Target, a starvation-inducible DNA-binding protein from Alphaproteobacteria: MRNDNVMSETEAKSIAKGLARVLADTHRLYVKTHGFHWNVEGQRFRTLHLMFEEQYTDQWNALDTIAERIRALGHYAPSSYADFEELSSVEEERGVPGPWEMVRKLIHDNELVVRTMREIRPMIDDAGDDASGNILDDRLTEHEKQIWMMKSMLKDVENKDQVTSSVLNDLS

Starting nanobody: QVQLVESGGGLVQPGGRLRLSCAASGFTSPITPMQWYRQSPGTERELVAAIFSDPRFTDYGDSVKGRFTISRDNAKTTVYLEMNSLKPEDTATYYCSAFSGSKKYWGRGTQVTVSS

Predicted starting complex, target first:
Amino acid sequence: MRNDNVMSETEAKSIAKGLARVLADTHRLYVKTHGFHWNVEGQRFRTLHLMFEEQYTDQWNALDTIAERIRALGHYAPSSYADFEELSSVEEERGVPGPWEMVRKLIHDNELVVRTMREIRPMIDDAGDDASGNILDDRLTEHEKQIWMMKSMLKDVENKDQVTSSVLNDLS
Amino acid sequence: QVQLVESGGGLVQPGGRLRLSCAASGFTSPITPMQWYRQSPGTERELVAAIFSDPRFTDYGDSVKGRFTISRDNAKTTVYLEMNSLKPEDTATYYCSAFSGSKKYWGRGTQVTVSS
């Protein structure tokens, strides 16, 4: 009788492929967030500079956690830019958007990572892979926290933009 | 009521092709991933193919890779399995499955027989 707690090779391979998508999303998000930290300008510079640093640091640390879980499942982790481009839902940033567009793009990209994790979670649960599930729980918590914080920041920016625009219109 | 209904099975000669369909109805939550399994008498069910909401992401069992293609419609309620270059080893009952939330659902299966 086989050990009922041991994942089949097919299950482990499917989960590893799913985690590879999360790794690719996280790596592209990390690169984009790190670049935004370098290039952000404007009125809220220090706040955005520090916030992006906290985000990319968390994302960088998550790469190892995800990749080593793939290895523990018996598969090699993707580790080239070409692999990440093929696997990821997150698009590269090739320019330098304004600071609030950076925030909008990061909200969107964090939501894409959440979507990827939600899509692969059922097969992780079906296989009884609690270790992979715990990793996704931790990542989901962090990504949703950052989405909430960035959306909250945009409300403040939208209010300030409206007031500023109204004042300028009134000066004529 | 939640339902997965397979169709398109039948008898085909070696080297032939078939297209299986699985129609999902009655689901109130997103259904992803959707999968095909197969089972021959005396064996355990094996995963044949899977497809996610983003159809770029598919997976195949090693024995069918390159011969079978999974796809789903724009409404994402029907999944297809295009089977080419069929072999006698592909003879099995083919089952559709789908996840909605954390629960896995199964169809009743459709028979595929590859024989001269």

The site is mostly helical and spans three stretches of the target: Glu9 to Arg21, Glu85 to Ser88, and Glu119 to Asp126. Residues are numbered sequentially along each chain, not by an antibody scheme. All structures and outcomes here come from computation, and none from experiment. Each round is compared with the parent sequence, the best design so far. The starting nanobody has no reliably modelled pose.

## Round 1: position 33

When isoleucine is introduced in place of the nanobody's Pro33, in CDR1, predicted binding improves. A pose emerges in which Ile33 rests against the target's Glu119 and Met123. Its branched, nonpolar side chain plausibly suits the methionine, though removing proline also frees the backbone. The swap is kept.

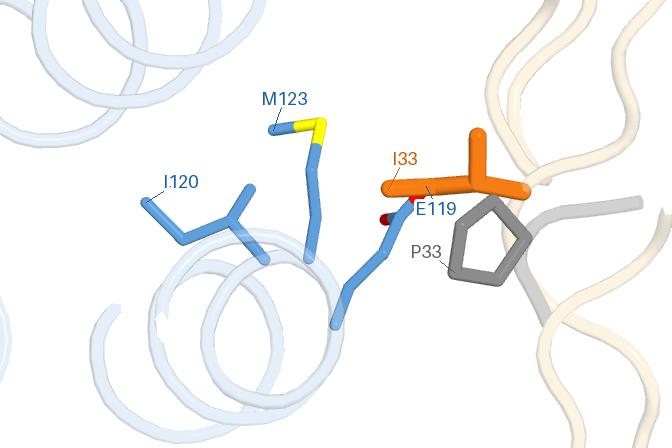
Isoleucine in place of Pro33 near Glu119, Ile120 and Met123, with the old side chain gray, the new one orange and target residues blue. Throughout, dashed lines are the polar contacts of just the one model drawn; the text goes by what most predictions agree on, which may be fewer bonds.

## Round 2: position 53

The model suggests that alanine in place of Ser53, in CDR2, leaves affinity lower than before. Serine hydrogen-bonds to the target's Glu119 through both backbone and side chain. Alanine keeps only the backbone bond, and the nanobody's Ile33 also loses touch with Glu119. The missing hydroxyl is the likely cause, and Ser53 stays.

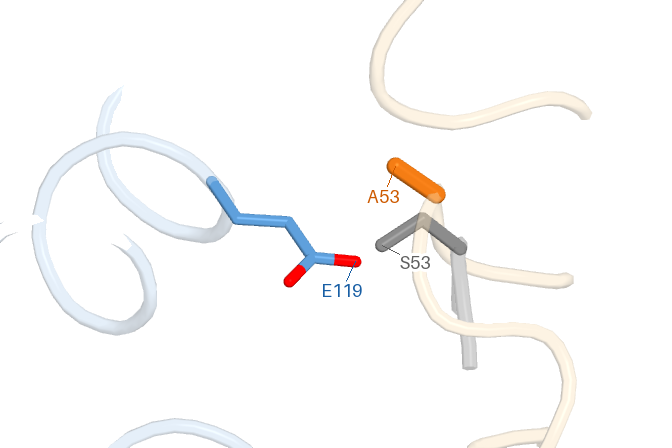
Alanine in place of Ser53, beside the target's Glu119.

## Round 3: positions 33 and 99

With tryptophan in place of Ile33 and leucine in place of Phe99, in CDR3, the predicted interaction suffers badly. The parent's Phe99 lies against the target's Pro122, Met123 and Asp126, sharing the methionine with Ile33. The variant has no dependable pose. Crowding at 33 or loss of the ring at 99 could be responsible.

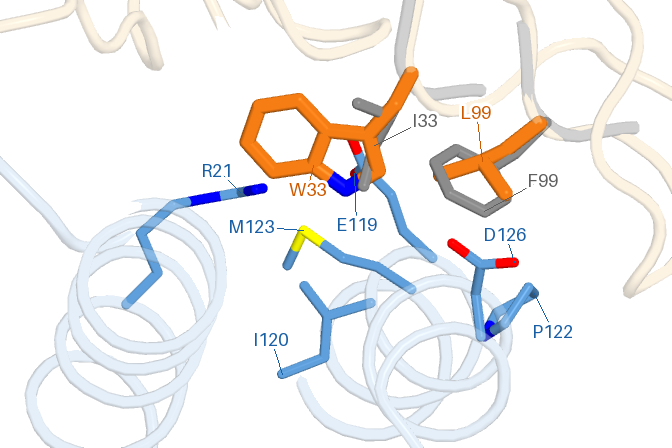
Trp33 and Leu99 overlaid on the parent's pose, near the target's Glu119, Pro122, Met123 and Asp126.

## Round 4: position 53

In terms of predicted binding, phenylalanine in place of Ser53 is a large step backward. The model can no longer place the nanobody with confidence. The ring cannot replace serine's side-chain bond to the target's Glu119, and since alanine costs less, bulk probably adds to the damage.

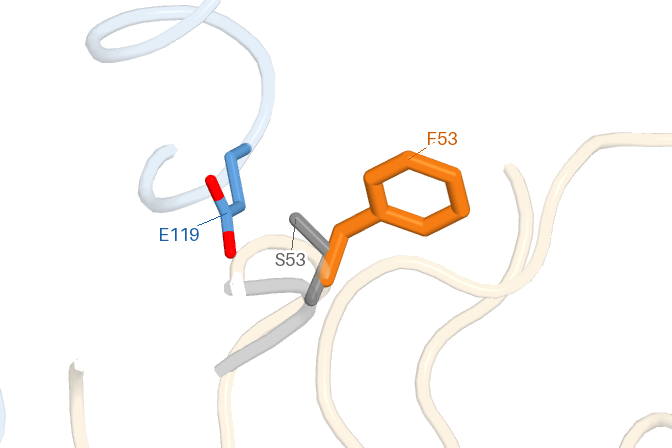
Phenylalanine in place of Ser53, with the target's Glu119.

## Round 5: positions 33 and 99

When valine replaces Ile33 and leucine replaces Phe99, modelled binding is greatly weakened. No clear pose survives. Leu99 has now fared poorly with both a larger and a smaller residue at 33, which suggests the target's Pro122 and Met123 prefer a broad ring. It is never tried alone, however, and valine may also reach Met123 less well.

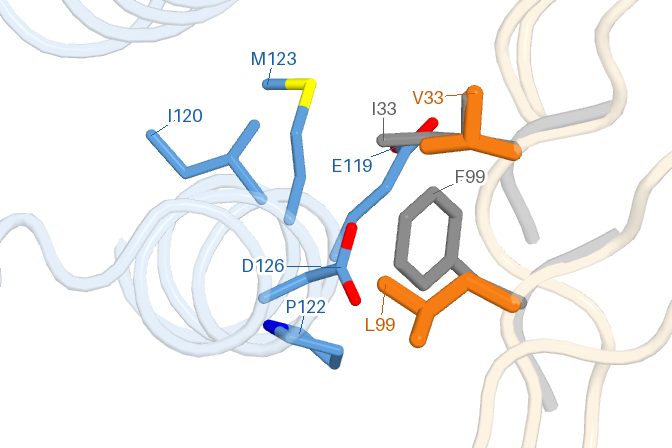
Val33 and Leu99 overlaid on the parent's pose, near the target's Glu119, Pro122, Met123 and Asp126.

## Round 6: position 52

The model suggests that aspartate in place of Phe52, in CDR2, leaves affinity far lower. Phenylalanine covers the target's Gly18, Arg21, Glu119 and Ile120, whereas the variant has no settled pose. Aspartate might have paired with Arg21, but it gives up the ring and brings negative charge near Glu119, either of which could outweigh that.

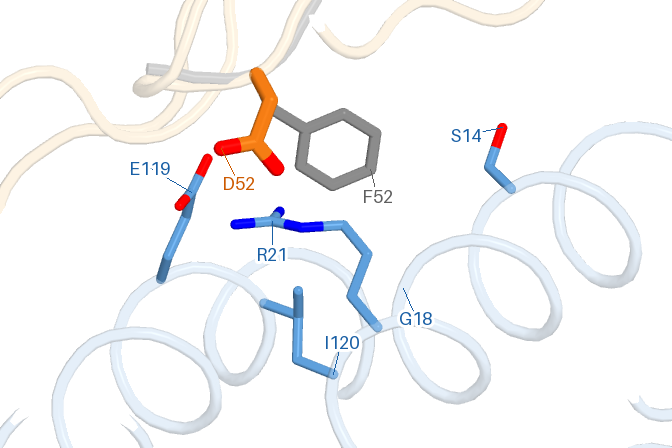
Asp52 overlaid on the parent's pose, among the target's Gly18, Arg21, Glu119 and Ile120.

## Round 7: positions 52 and 57

With isoleucine in place of Phe52 and tyrosine in place of Phe57, the computed interaction suffers severely. Both original CDR2 rings touch the target's Arg21, and Phe57 also meets Leu87. Isoleucine removes a flat face and tyrosine adds a hydroxyl, but without a trustworthy pose the contacts cannot show which matters.

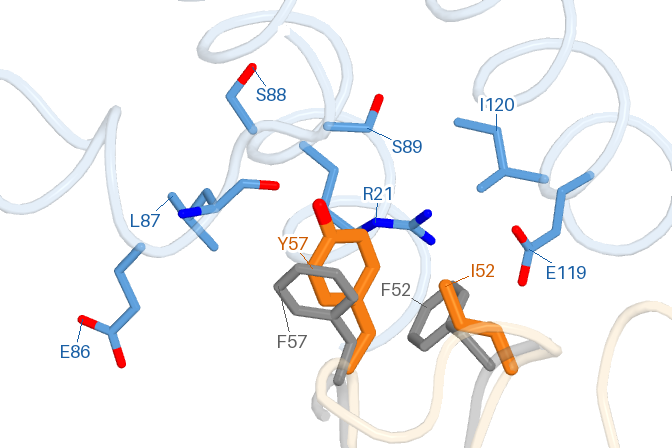
Ile52 and Tyr57 overlaid on the parent's pose, near the target's Arg21, Leu87, Glu119 and Ile120.

## Round 8: positions 52 and 57

In terms of predicted binding, histidine in place of Phe52 with glutamine in place of Phe57 is a large improvement. His52 gives up contact with the target's Gly18, Glu119 and Ile120, but stays against Arg21 and hydrogen-bonds to it. Gln57 still touches Arg21 and Leu87, now lies along Lys17, and hydrogen-bonds to that lysine and to the backbone of Glu86 and Leu87.

Meanwhile, the nanobody's Asp59 loses its packing and salt bridge with Lys17. This polar patch appears to reward hydrogen bonds over nonpolar cover, though neither swap can be credited alone. Both are carried forward.

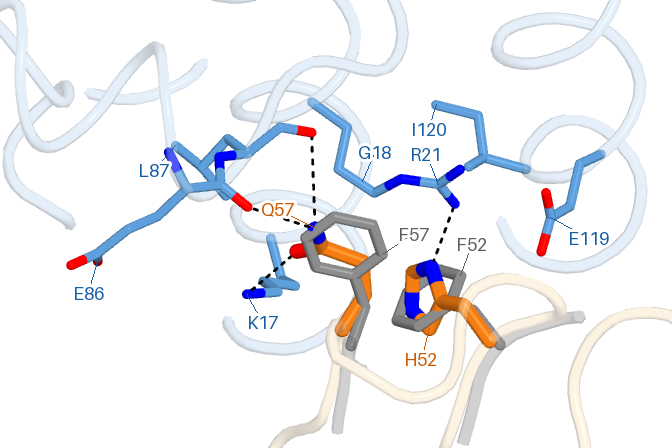
Histidine in place of Phe52 and glutamine in place of Phe57, with the target's Lys17, Arg21, Glu86 and Leu87.

## Round 9: positions 35 and 59

When phenylalanine replaces Gln35, in CDR1, and glutamate replaces Asp59, in CDR2, predicted binding is much weaker. In the parent, Gln35 only grazes the target's Met123, while Asp59 forms a salt bridge with Lys13. The variant's pose is unresolved. Glutamate preserves the charge, so its extra length or the new ring's bulk may be at fault.

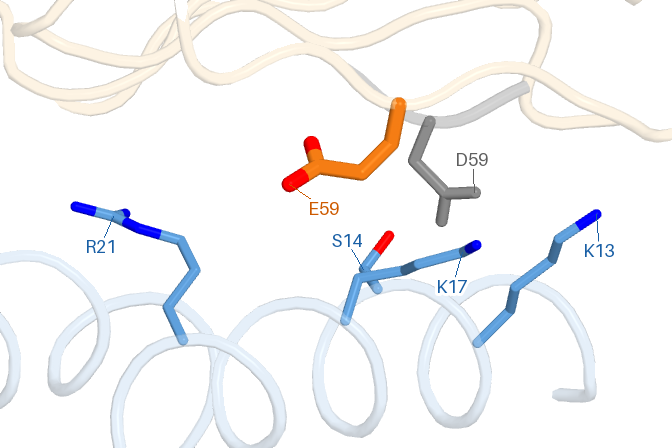
Glutamate in place of Asp59, near the target's Lys13, Ser14 and Lys17.

## Round 10: positions 52 and 104

The model suggests that glutamate in place of His52 with asparagine in place of Lys104, in CDR3, leaves affinity far lower. No reliable pose remains. The swaps remove both the histidine bonded to the target's Arg21 and the lysine salt-bridged to Asp126. The result is consistent with round 6, although the lost bridge could also explain it.

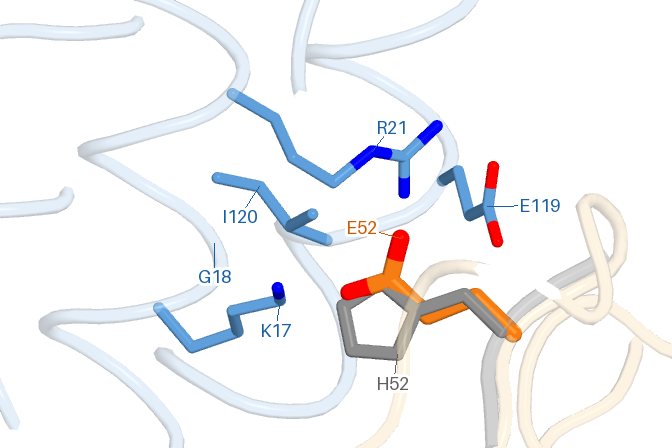
Glu52 overlaid on the parent's pose, near the target's Arg21, Glu119 and Ile120.

## Round 11: positions 32 and 58

With serine in place of Thr32, in CDR1, and alanine in place of Thr58, in CDR2, the predicted interaction benefits. Their own contacts do not explain why: position 32 still meets the target's Glu119, and 58 still brushes Lys17. Elsewhere, the nanobody's Ile33 gains contact with Ile120, and Asp59 trades its Lys13 salt bridge for packing and a hydrogen bond with Ser14. The smaller side chains may let the loops settle differently. Both swaps join the parent sequence.

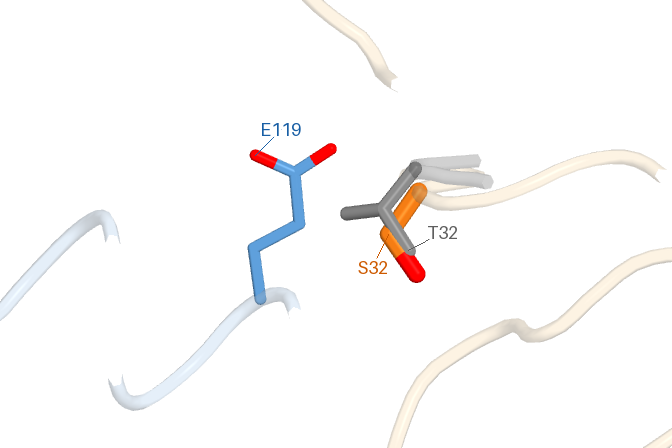
Serine in place of Thr32, beside the target's Glu119.

## Round 12: positions 59 and 102

In terms of modelled binding, threonine in place of Asp59 with glycine in place of Ser102, in CDR3, is a major setback. The pose becomes uncertain. Asp59 now bonds to the target's Ser14 and lies against Lys17, while Ser102 hardly reaches Pro122. Losing an acid beside the lysine seems the likelier cause, but glycine could loosen CDR3.

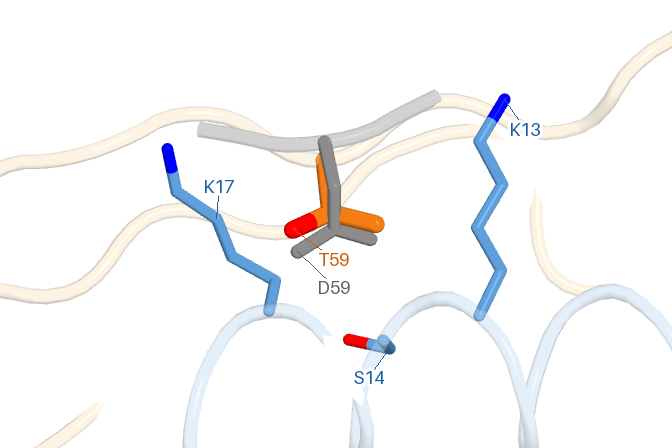
Thr59 overlaid on the parent's pose, near the target's Lys13, Ser14 and Lys17.

## Round 13: positions 59 and 101

When glutamine replaces Asp59 and leucine replaces Gly101, in CDR3, predicted binding falls sharply. The model finds no convincing pose. Glutamine is longer and uncharged, perhaps a poor match for the target's Ser14 and Lys17. Leucine also adds bulk where glycine just skims Pro122, so the blame cannot be assigned.

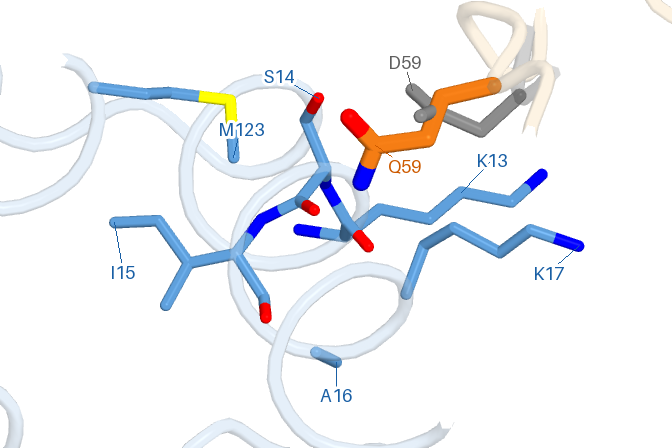
Gln59 overlaid on the parent's pose, near the target's Lys13, Ser14 and Lys17.

## Round 14: position 32

The model suggests that phenylalanine in place of Ser32 leaves affinity much lower. Serine sits against the target's Glu119, as threonine did, but with the ring the pose is no longer secure. This spot probably suits only a small or polar side chain.

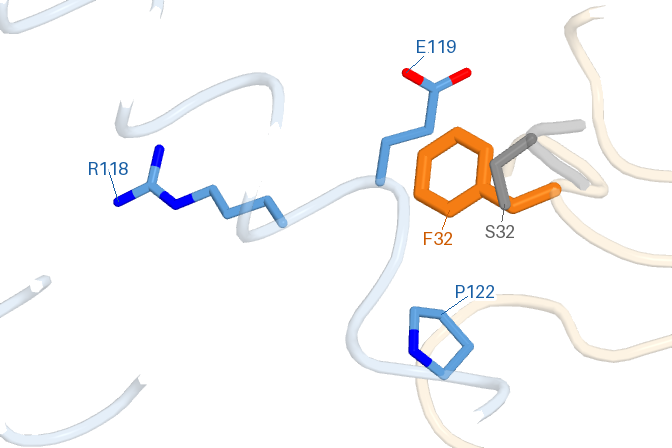
Phenylalanine in place of Ser32, with the target's Arg118, Glu119 and Pro122.

## Round 15: position 53

With threonine in place of Ser53, the predicted interaction is essentially unaffected. Threonine keeps both hydrogen bonds to the target's Glu119 and adds packing there, while the nanobody's Ser32 loses its contact with that residue. Set beside alanine, this points to the hydroxyl as the useful feature. The parent keeps serine.

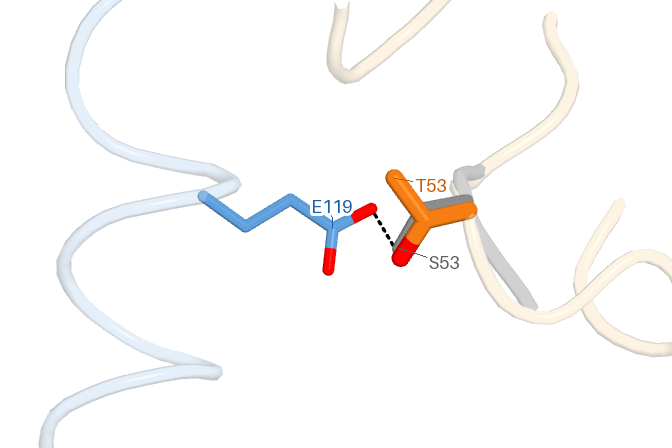
Threonine in place of Ser53, beside the target's Glu119.

## Round 16: positions 33 and 59

In terms of predicted binding, threonine in place of Ile33 with glutamate in place of Asp59 is a long step backward. No firm pose is found. Threonine offers less nonpolar surface to the target's Ile120 and Met123, and glutamate may overreach Ser14. Either could account for the loss.

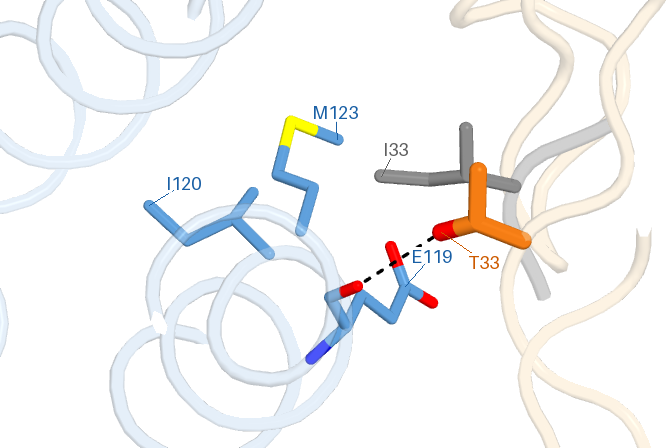
Threonine in place of Ile33, near the target's Glu119, Ile120 and Met123.

## Round 17: position 53

When tryptophan is introduced in place of Ser53, modelled binding is drastically weakened. As with phenylalanine, the nanobody cannot be placed reliably. A large ring probably does not fit where serine bonds twice to the target's Glu119.

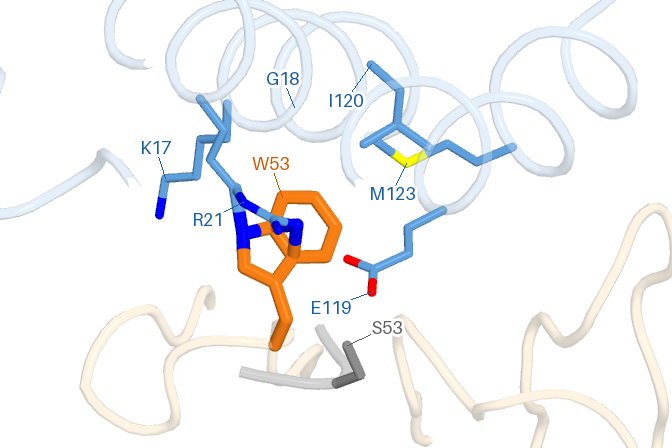
Tryptophan in place of Ser53, among the target's Arg21, Glu119, Ile120 and Met123.

## The resulting design

The best design is the one from round 11, carrying Ser32, Ile33, His52, Gln57 and Ala58. Its interface is confidently modelled, and it is predicted to bind far better than the start.

Final sequence: QVQLVESGGGLVQPGGRLRLSCAASGFTSPISIMQWYRQSPGTERELVAAIHSDPRQADYGDSVKGRFTISRDNAKTTVYLEMNSLKPEDTATYYCSAFSGSKKYWGRGTQVTVSS

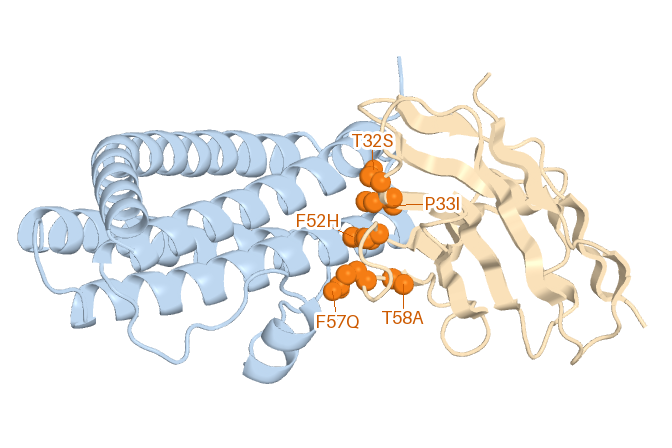
The whole final complex, with the target pale blue, the nanobody pale orange and the side chains changed from the start as orange spheres.

## What the target wants

Around the target's Ile120, Pro122 and Met123, the predictions favor nonpolar cover from the nanobody's Ile33 and Phe99, with Lys104 pairing with the neighboring Asp126. At the target's Glu119, they favor serine or threonine at nanobody position 53 and a small residue at 32.

Across the target's Lys17, Arg21 and the backbone of Glu86 and Leu87, they favor hydrogen-bonding side chains, here His52 and Gln57 together, with Asp59 reaching Ser14. Framework contacts go untested: Leu47 touches the target's Thr10, and Tyr60 and Asp62 engage Lys13, while Asp62 and Lys65 sit near like charges on Glu9 and Lys13, respectively.

The clearest things to avoid are large rings at 32 or 53, losing the hydroxyl at 53, and aspartate at 52. Replacing Ile33, Asp59, Phe99 or Lys104 also looks risky, though that evidence comes only from paired swaps.